Q: The target is a DUF1642 domain-containing protein from Enterobacterales; its sequence is MIDKENIVDGIIITHEDNPNKKLIFNFYSWVEVLKAIIVKYANKSESEAEYLVLNHPAVYGYKNSYMSVALLGHESEYDWAMLMAYGHEYWEKGVPAYEPEGFDEWLEQYKKEHNLARFIFE
The starting binder is a nanobody, numbered sequentially along its chain: QVQLQESGGGLVEAGGSLRLSCLGSGLDFSSTRMGWFRQAPGKEREFVASISFNGARTNYADSVKGRFTISRDNAKNTVYLQMSSLKPEDTAVYYCAGLNVYLELVWGQGTQVTVSS

Backbone model:
Amino acid sequence: MIDKENIVDGIIITHEDNPNKKLIFNFYSWVEVLKAIIVKYANKSESEAEYLVLNHPAVYGYKNSYMSVALLGHESEYDWAMLMAYGHEYWEKGVPAYEPEGFDEWLEQYKKEHNLARFIFE
Amino acid sequence: QVQLQESGGGLVEAGGSLRLSCLGSGLDFSSTRMGWFRQAPGKEREFVASISFNGARTNYADSVKGRFTISRDNAKNTVYLQMSSLKPEDTAVYYCAGLNVYLELVWGQGTQVTVSS
């Protein structure tokens, strides 16, 4: 299990080919969003959602490079949350492949209420 | 073990179209987020497009939005980039990339796209 003190916002990652180009990876915020999605859309308890997220390779074994985080920032947290909750090919198991109606509005409100940060590209 | 092989690059006139393919081996596409990046001479590698595990969500760089379309066929372990309305500024080596469950990018070797005016 990952040491929770290493799950933090504000991780600065420098572009592999340009030292003047950086992004900010808000890892804590990403983890908290995934847990919230699993609770609301996968009908798991908060403790089970935490277990599923913290024991996923993307969290305990994460590799942080500029390009990988840039790609992650263009992806939906819903997809990662459903992968963590239900496993590979979750859409083949009756789990919706697309975000449910109202997902974006709910997520934006959740982030505001809990002061969760976005990825920042510079 | 894991390999990504791009194909479909070449020389094309401005305004033309080209379709890139990326074939994966040793990789389960249904658990891999796929994307395209490009690198022009003397420039940094930049994001072009990405597609989710199931193909439900696609994302594009502003410079290619409306002109390029990413798609995937998981049964064939293949990702495509359909490029249209090509401009000389699109000239670059195009790289296929896959994001594994450890958030690590796996890269293909690249395919050259050259757009002449």
């Amino acid at each position: 299990m990952i040491d929770k003190e290493n799950i933090v916002d504000g991780i600065i990652i420098t572009h592999e080919d340009n030292p003047n180009k950086k992004l900010i990876f808000n890892f804590y915020s990403w983890v908290e969003v995934l847990k919230a999605i699993i609770v609301k859309y996968a009908n798991k308890s908060e403790s089970e959602a935490e277990y599923l997220v913290l024991n996923h390779p993307a969290v305990y074994g994460y590799k942080n490079s500029y390009m990988s985080v840039a790609l992650l920032g263009h992806e939906s947290e819903y997809d990662w949350a459903m992968l963590m909750a239900y496993g590979h090919e979750y859409w083949e198991k009756g789990v919706p492949a697309y975000e449910p109606e109202g997902f974006d509005e709910w997520l934006e409100q959740y982030k505001k209420e809990h002061n969760l940060a976005r990825f920042i590209f510079e | 073990q894991v390999q990504l092989q791009e194909s479909g690059g070449g020389l094309v006139e401005a305004g033309g179209s080209l379709r890139l393919s990326c074939l994966g081996s040793g990789l389960d596409f249904s658990s891999t987020r796929m994307g395209w990046f490009r690198q022009a001479p003397g420039k940094e590698r930049e994001f072009v497009a990405s597609i989710s595990f199931n193909g439900a969500r696609t994302n594009y760089a502003d410079s290619v939005k409306g002109r390029f379309t990413i798609s995937r066929d998981n049964a064939k372990n293949t990702v495509y980039l359909q490029m249209s309305s090509l401009k000389p500024e699109d000239t670059a080596v195009y790289y296929c990339a896959g994001l594994n469950v450890y958030l690590e990018l796996v890269w293909g070797q690249g395919t050259q796209v050259t757009v002449s005016s």
Where do the two meet?

A: The target offers a greasy, aromatic patch (Pro57, Ala58, Met67, Leu71, Leu72, Trp80, Leu83, Trp91) edged with charge (Lys21, Lys63, Glu75, Asp79, Glu89, Glu99). The binder's CDR3 lays Leu103 on Ala58, Tyr62, Leu72 and Trp80, while Tyr102 covers Pro57, Tyr60 and Gly61. In CDR2, Phe53 sits among Asp79, Trp80, Leu83, Tyr90 and Trp91. In CDR1, Arg33 forms a salt bridge with Glu75. No laboratory result stands behind any of this: the structures are computed, and each effect is called from how a structure prediction model scores the interface.

Q: The first step is N100D/Y102N/E104N, all in CDR3. Tyr102 lies on Pro57 and Glu104 on Lys63, while Asn100 has no steady partner. What happens?

A: Computed binding goes down, so the starting design remains the baseline. Asn102 and Asn104 make only slight contact where Tyr102 and Glu104 packed, the backbone pairing between residue 102 and Lys63 is lost, and Val101 leaves Pro57. Lost contact around Pro57 and Lys63 is the likely cost, but the three replacements can't be separated.

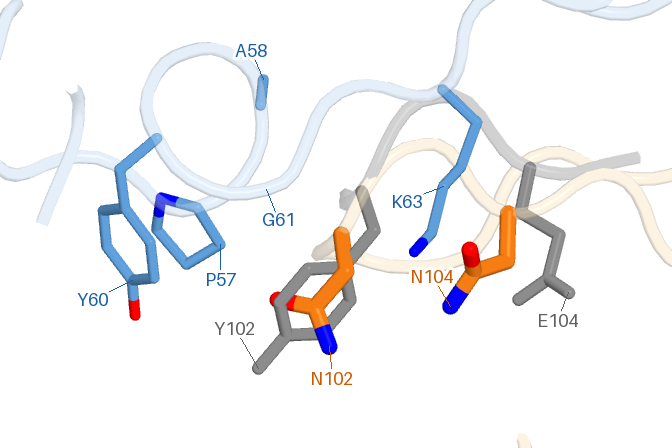
Y102N and E104N beside target residues Pro57, Ala58, Tyr60, Gly61 and Lys63, with old side chains gray, new ones orange and the target's residues blue. Here and below, any dashes link polar atoms that lie close in one sampled model; the text follows the consensus of the predictions, so the two can differ.

Q: What about I51L/Y102N? Ile51, in CDR2, only grazes the target's Glu75.

A: This pair is predicted to diminish binding, and the baseline stays put. Leu51 has no steady contact, a small change. Asn102 again keeps only traces of contact with Pro57 and Gly61, and Val101 again loses Pro57. The thinner CDR3 contact probably matters, though I51L is not tested apart from it here.

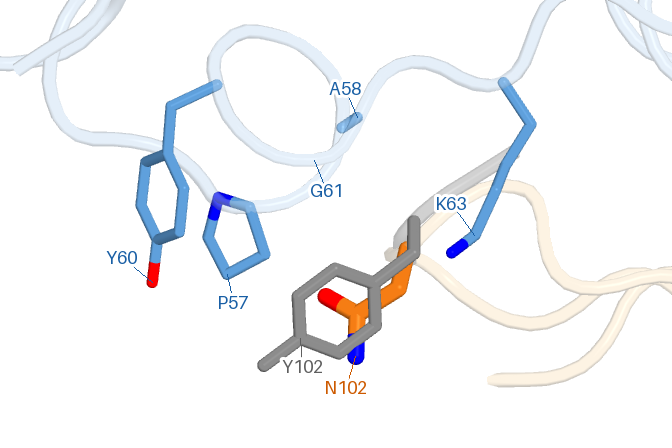
Y102N beside target residues Pro57, Ala58, Tyr60, Gly61 and Lys63.

Q: Next comes A56Y/L99K. Ala56 in CDR2 rests on Ala97 and Tyr98; Leu99 in CDR3 rests on Ser68.

A: The pair is computed to be unfavorable and is not carried forward. The model cannot place this complex with confidence, so there are no trustworthy new contacts to read. Added bulk at 56 and a charge at 99 are both plausible causes, and nothing here divides the blame.

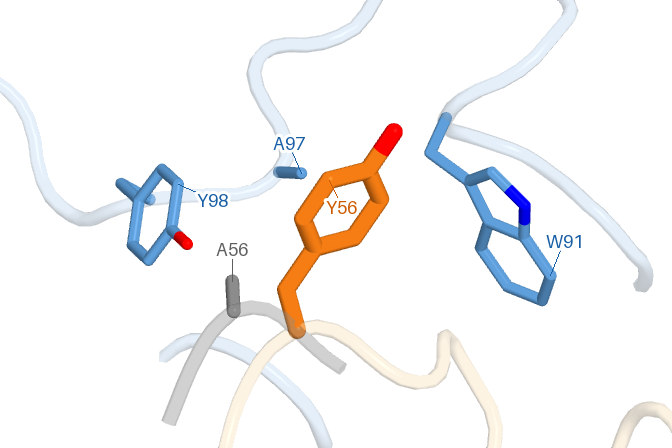
A56Y beside target residues Trp91, Ala97 and Tyr98.

Q: Then R33V/V101I. Arg33 holds its salt bridge with Glu75 and also touches Trp80; Val101 packs on Pro57.

A: Computed binding goes up, and this design becomes the baseline. Val33 gives up the salt bridge but packs on Leu71 and Glu75. Ile101 moves from Pro57 to His56 and keeps its backbone bond with Ala58. A nonpolar side chain may suit the surface near Leu71 better than a charged one, though the two replacements share the credit.

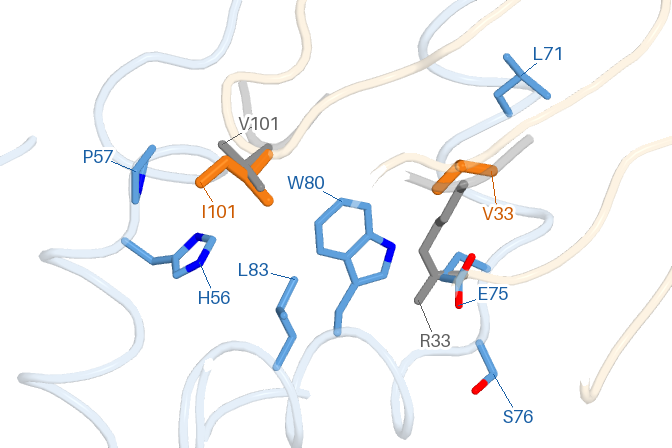
R33V and V101I beside target residues His56, Pro57, Leu71, Glu75, Ser76, Trp80 and Leu83.

Q: N54R comes alone. In the baseline, Asn54 of CDR2 packs on Trp91 and hydrogen-bonds to Tyr90 and to the backbone of Ala97. How does arginine do?

A: It is predicted to diminish binding, so Asn54 stays. Arg54 spreads over Trp91, Ala97 and Tyr98 and bonds to Tyr98, but both of asparagine's hydrogen bonds go. Ile101 also loses His56. The extra contact seems not to repay the exchange of a compact polar residue for a long charged one.

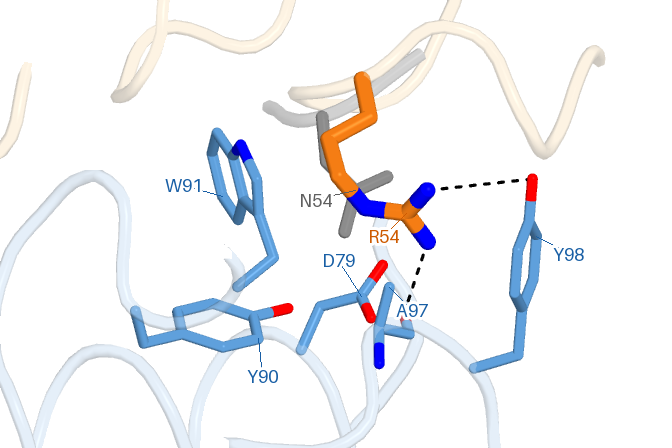
N54R beside target residues Asp79, Tyr90, Trp91, Ala97 and Tyr98.

Q: S31T/V33I/F53Y touches CDR1 twice and CDR2 once. Ser31 grazes Leu83 and His88, Val33 packs on Leu71 and Glu75, and Phe53 fills the aromatic pocket.

A: Computed binding goes down sharply; the baseline is unchanged. Thr31 packs on His88 and Ile33 adds Trp80. Tyr53 bonds to the backbone of Asp79 but no longer packs on Trp80, and the backbone bond from residue 53 to Glu75 disappears. Tyrosine's added polarity may fit this greasy pocket poorly, but the contacts don't fully explain so large a fall, and no single replacement can be blamed.

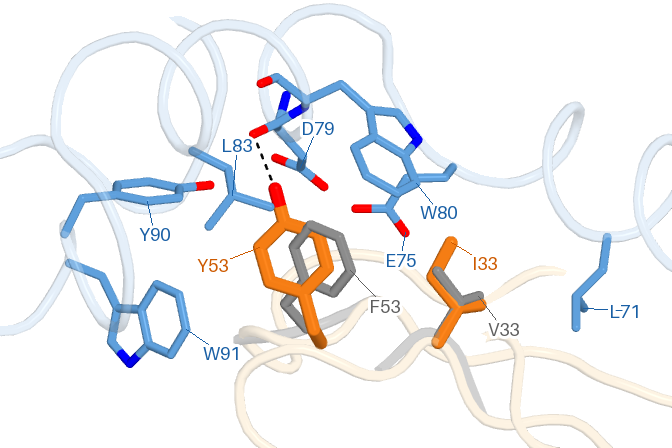
V33I and F53Y beside target residues Leu71, Glu75, Asp79, Trp80, Leu83, Tyr90 and Trp91.

Q: Now N59D/N100L/Y102N. Asn59 in CDR2 bonds to the backbone of His74, Asn100 grazes Trp80, and Tyr102 in this baseline touches only Pro57.

A: The trio is predicted to boost binding and is carried forward as the new baseline. Asp59 bonds to the side chain of His74, Leu100 still only grazes Trp80, and Asn102 keeps the packing on Pro57, unlike in the earlier steps with Y102N. An acid beside a histidine is a reasonable source of gain, but the three replacements arrive together.

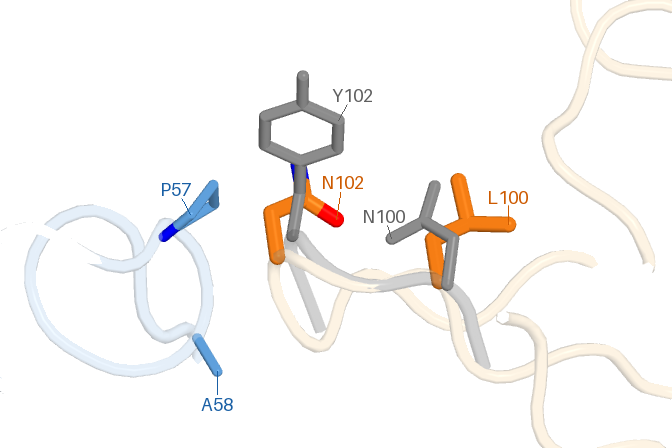
N100L and Y102N beside target residues Pro57 and Ala58.

Q: With Asn102 in the baseline, what does N102I do?

A: It is computed to be unfavorable, and Asn102 is kept. Ile102 has only faint contact with Pro57, Gly61 and Tyr62, and nearby Glu104 loses its salt bridge with Lys63. Ile101 regains His56, without rescuing the result. A greasy side chain appears less suited to this spot than a polar one.

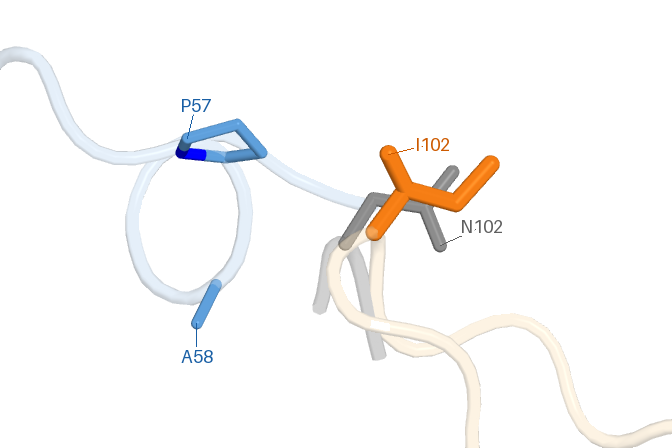
N102I beside target residues Pro57 and Ala58.

Q: S52L is a CDR2 replacement. Ser52 lightly touches two target acids, Glu75 and Asp79.

A: Computed binding holds steady, so the baseline does not move. Leu52 packs on both acids, and Phe53 gains Tyr90, but Phe53's backbone bond to Glu75 and Ser50's contact with His74 are lost. Leucine adds surface yet offers the acids no polar partner, which may be why the gain in contact brings no net benefit.

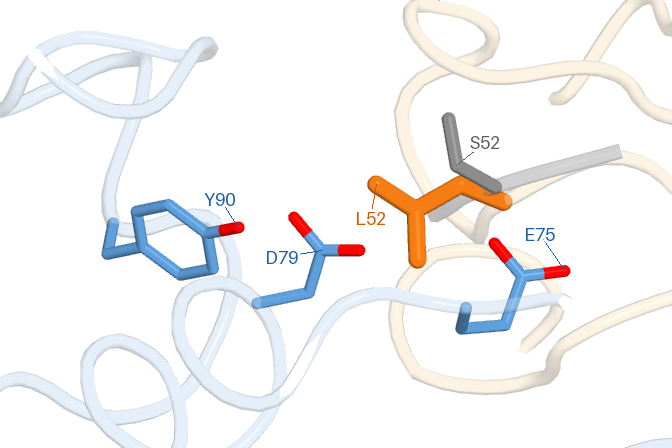
S52L beside target residues Glu75, Asp79 and Tyr90.

Q: And S52N, at the same position?

A: This one is predicted to boost binding, and it becomes the baseline. Asn52 packs on Asp79 and hydrogen-bonds to it, where serine made only light contact. Elsewhere, Leu99 reaches Trp80 and Asn102 pairs through its backbone with Lys63, while Ser30 loses a bond to His88. A polar amide facing an acid is the likely advantage.

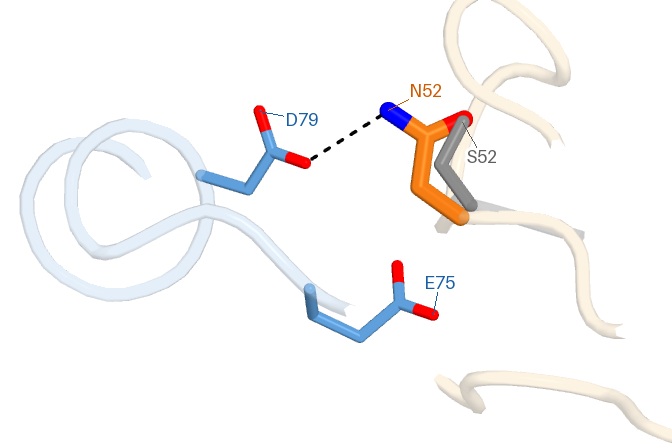
S52N beside target residues Glu75 and Asp79.

Q: V33R/S50L/A56V follows. Val33 packs on Leu71, Glu75 and Trp80, Ser50 bonds to Glu75, and Ala56 packs on Tyr98.

A: Computed binding goes down by a large margin, and all three are dropped. Arg33 forms a salt bridge with Glu75 but loses Leu71. Leu50 packs on His74 and gives up the bond to Glu75; Val56 still touches Tyr98. Leu99 also leaves Leu72 and Trp80. The salt bridge evidently doesn't offset the combined cost, whose shares remain unknown.

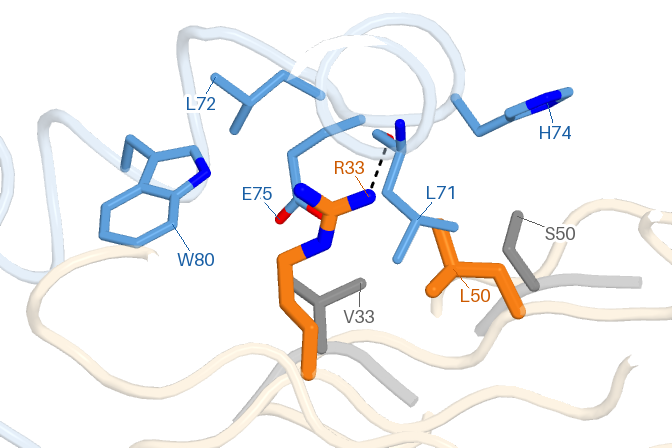
V33R and S50L beside target residues Leu71, Leu72, His74, Glu75 and Trp80.

Q: What of D59N/N102Y, which puts the starting residues back at both positions?

A: The pair is computed to be unfavorable, leaving the baseline as it was. Asn59 bonds to His74's backbone instead of its side chain. Tyr102 packs on Pro57 and Gly61 but loses the backbone pairing with Lys63, even as Glu104 gains a salt bridge there. Losing the acid near His74 may contribute, but the pair hides each share.

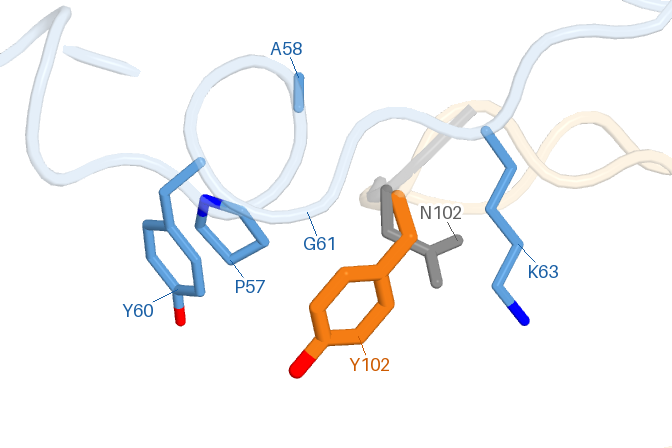
N102Y beside target residues Pro57, Ala58, Tyr60, Gly61 and Lys63.

Q: S30N is a single replacement in CDR1, where Ser30 bonds to Glu89 and packs on Glu89 and Trp91.

A: Asparagine is predicted to diminish binding, so Ser30 remains. Asn30 keeps the bond and the packing on Glu89 but loses Trp91. Arg57 gains a salt bridge with Asp79, which doesn't rescue the step. The smaller serine probably fits better beside Trp91.

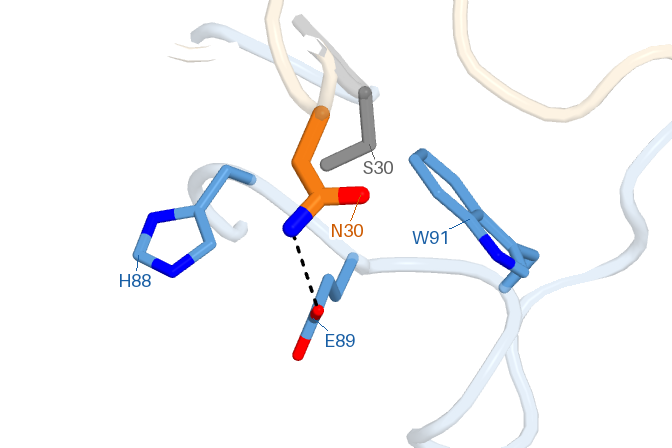
S30N beside target residues His88, Glu89 and Trp91.

Q: D59E/N102F lengthens the acid near His74 and places an aromatic ring at 102. What is the effect?

A: Computed binding goes down steeply, and neither replacement is kept. Glu59 preserves the bond and packing with His74. Phe102 packs on Pro57 and Tyr60 but loses the backbone pairing with Lys63, and Leu99 leaves Trp80. Extra aromatic contact at 102 seems not to make up for what is lost, although D59E may also contribute.

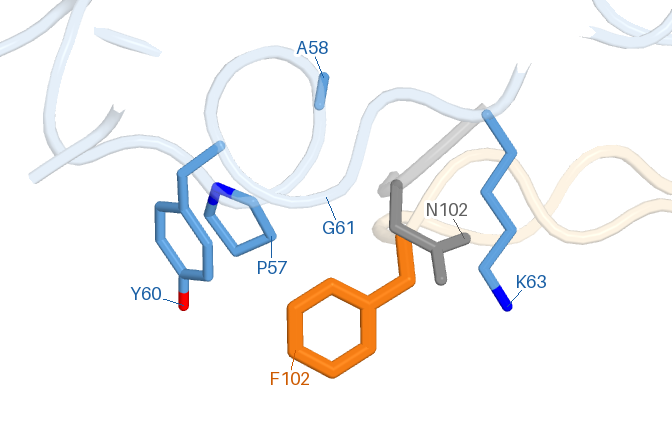
N102F beside target residues Pro57, Ala58, Tyr60, Gly61 and Lys63.

Q: N54V/I101T changes CDR2 and CDR3. Asn54 packs on Trp91; Ile101 packs on Pro57 and pairs through its backbone with Ala58.

A: The pair is predicted to diminish binding, and the baseline stands. Val54 packs on Trp91 and Ala97. Thr101 keeps the backbone pairing but not the contact with Pro57, and Leu99 loses Trp80. Threonine is more polar than isoleucine, a plausible handicap against proline, but the two effects are not isolated.

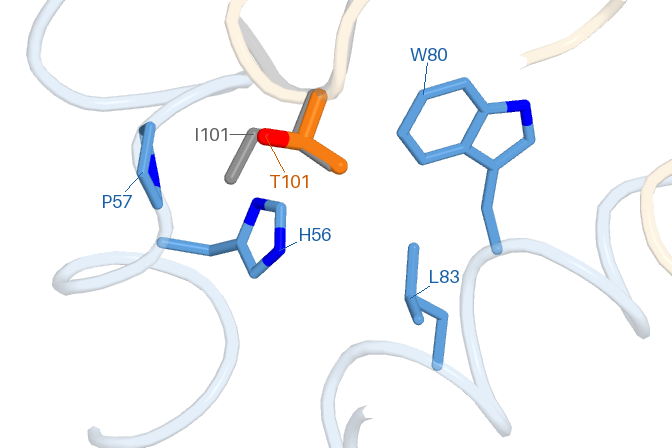
I101T beside target residues His56, Pro57, Trp80 and Leu83.

Q: L103G strips the side chain from a central CDR3 residue. Leu103 packs on Trp30, Ala58, Tyr62, Asn64, Leu72 and Trp80.

A: Computed binding goes down heavily, so Leu103 is retained. Gly103 makes only faint contact with Ser68, and the backbone bond to that residue is gone too. Asn102 also loses Pro57. With just one replacement made, the loss of a large greasy side chain is the natural explanation.

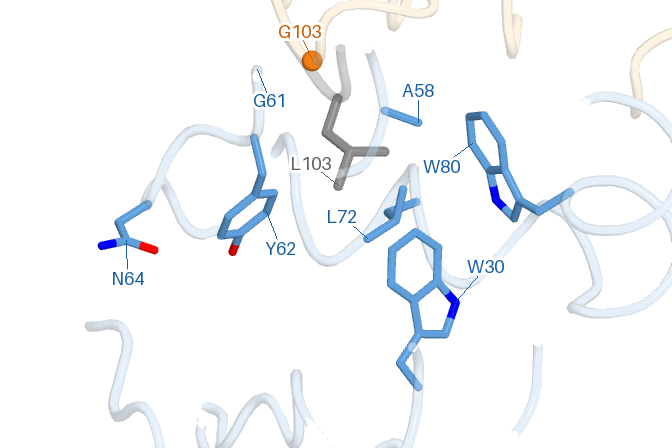
L103G beside target residues Trp30, Ala58, Gly61, Tyr62, Asn64, Leu72 and Trp80.

Q: And I51R, where Ile51 only grazes Glu75?

A: It is computed to be unfavorable and is not adopted. Arg51 finds no steady partner on the target, not even Glu75. Leu99 loses Trp80, while Asn54 gains a bond to Tyr90. These mixed shifts don't clearly explain the decline.

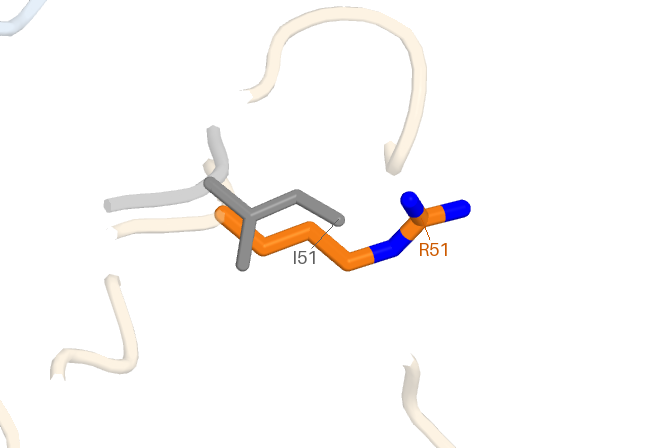
I51R, with no target residue close enough to be drawn.

Q: Which design is the overall best?

A: The baseline set by S52N. It differs from the start by R33V, S52N, N59D, N100L, V101I and Y102N, and its predicted binding is far better than the starting design's. Its sequence is QVQLQESGGGLVEAGGSLRLSCLGSGLDFSSTVMGWFRQAPGKEREFVASINFNGARTDYADSVKGRFTISRDNAKNTVYLQMSSLKPEDTAVYYCAGLLINLELVWGQGTQVTVSS

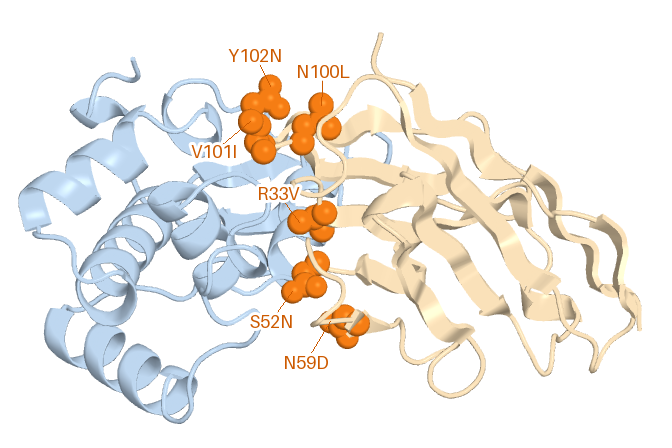
The whole final complex, with the target pale blue, the binder pale orange and the side chains that differ from the start shown as orange spheres.

Q: What, then, does this target want from a binder?

A: The predictions favor a greasy core with well-placed polar contacts around it. Leu103 is the clearest anchor: keep a large nonpolar side chain there, over Leu72 and Trp80. Phe53 serves the pocket around Trp80 and Trp91, and Val33 the surface by Leu71; changes at both fare badly, though only in combinations. Ile101 appears to suit Pro57, with the same caution.

Around that core, position 52 wants a polar amide for Asp79; leucine there gains nothing. Position 54 favors compact asparagine over arginine, and position 30 favors small serine over asparagine. Aspartate at 59 looks suited to His74, but it is never tested alone. At 102, asparagine beats isoleucine directly, and returning to an aromatic fails only alongside changes at 59; asparagine itself does poorly in the earliest combinations, so its value seems to depend on its surroundings.

Avoid arginine at 51, and be wary of bulk at 56 or charge at 99, where the evidence is tangled. Above all, don't count contacts alone: several replacements that gain them are still predicted to bind less well.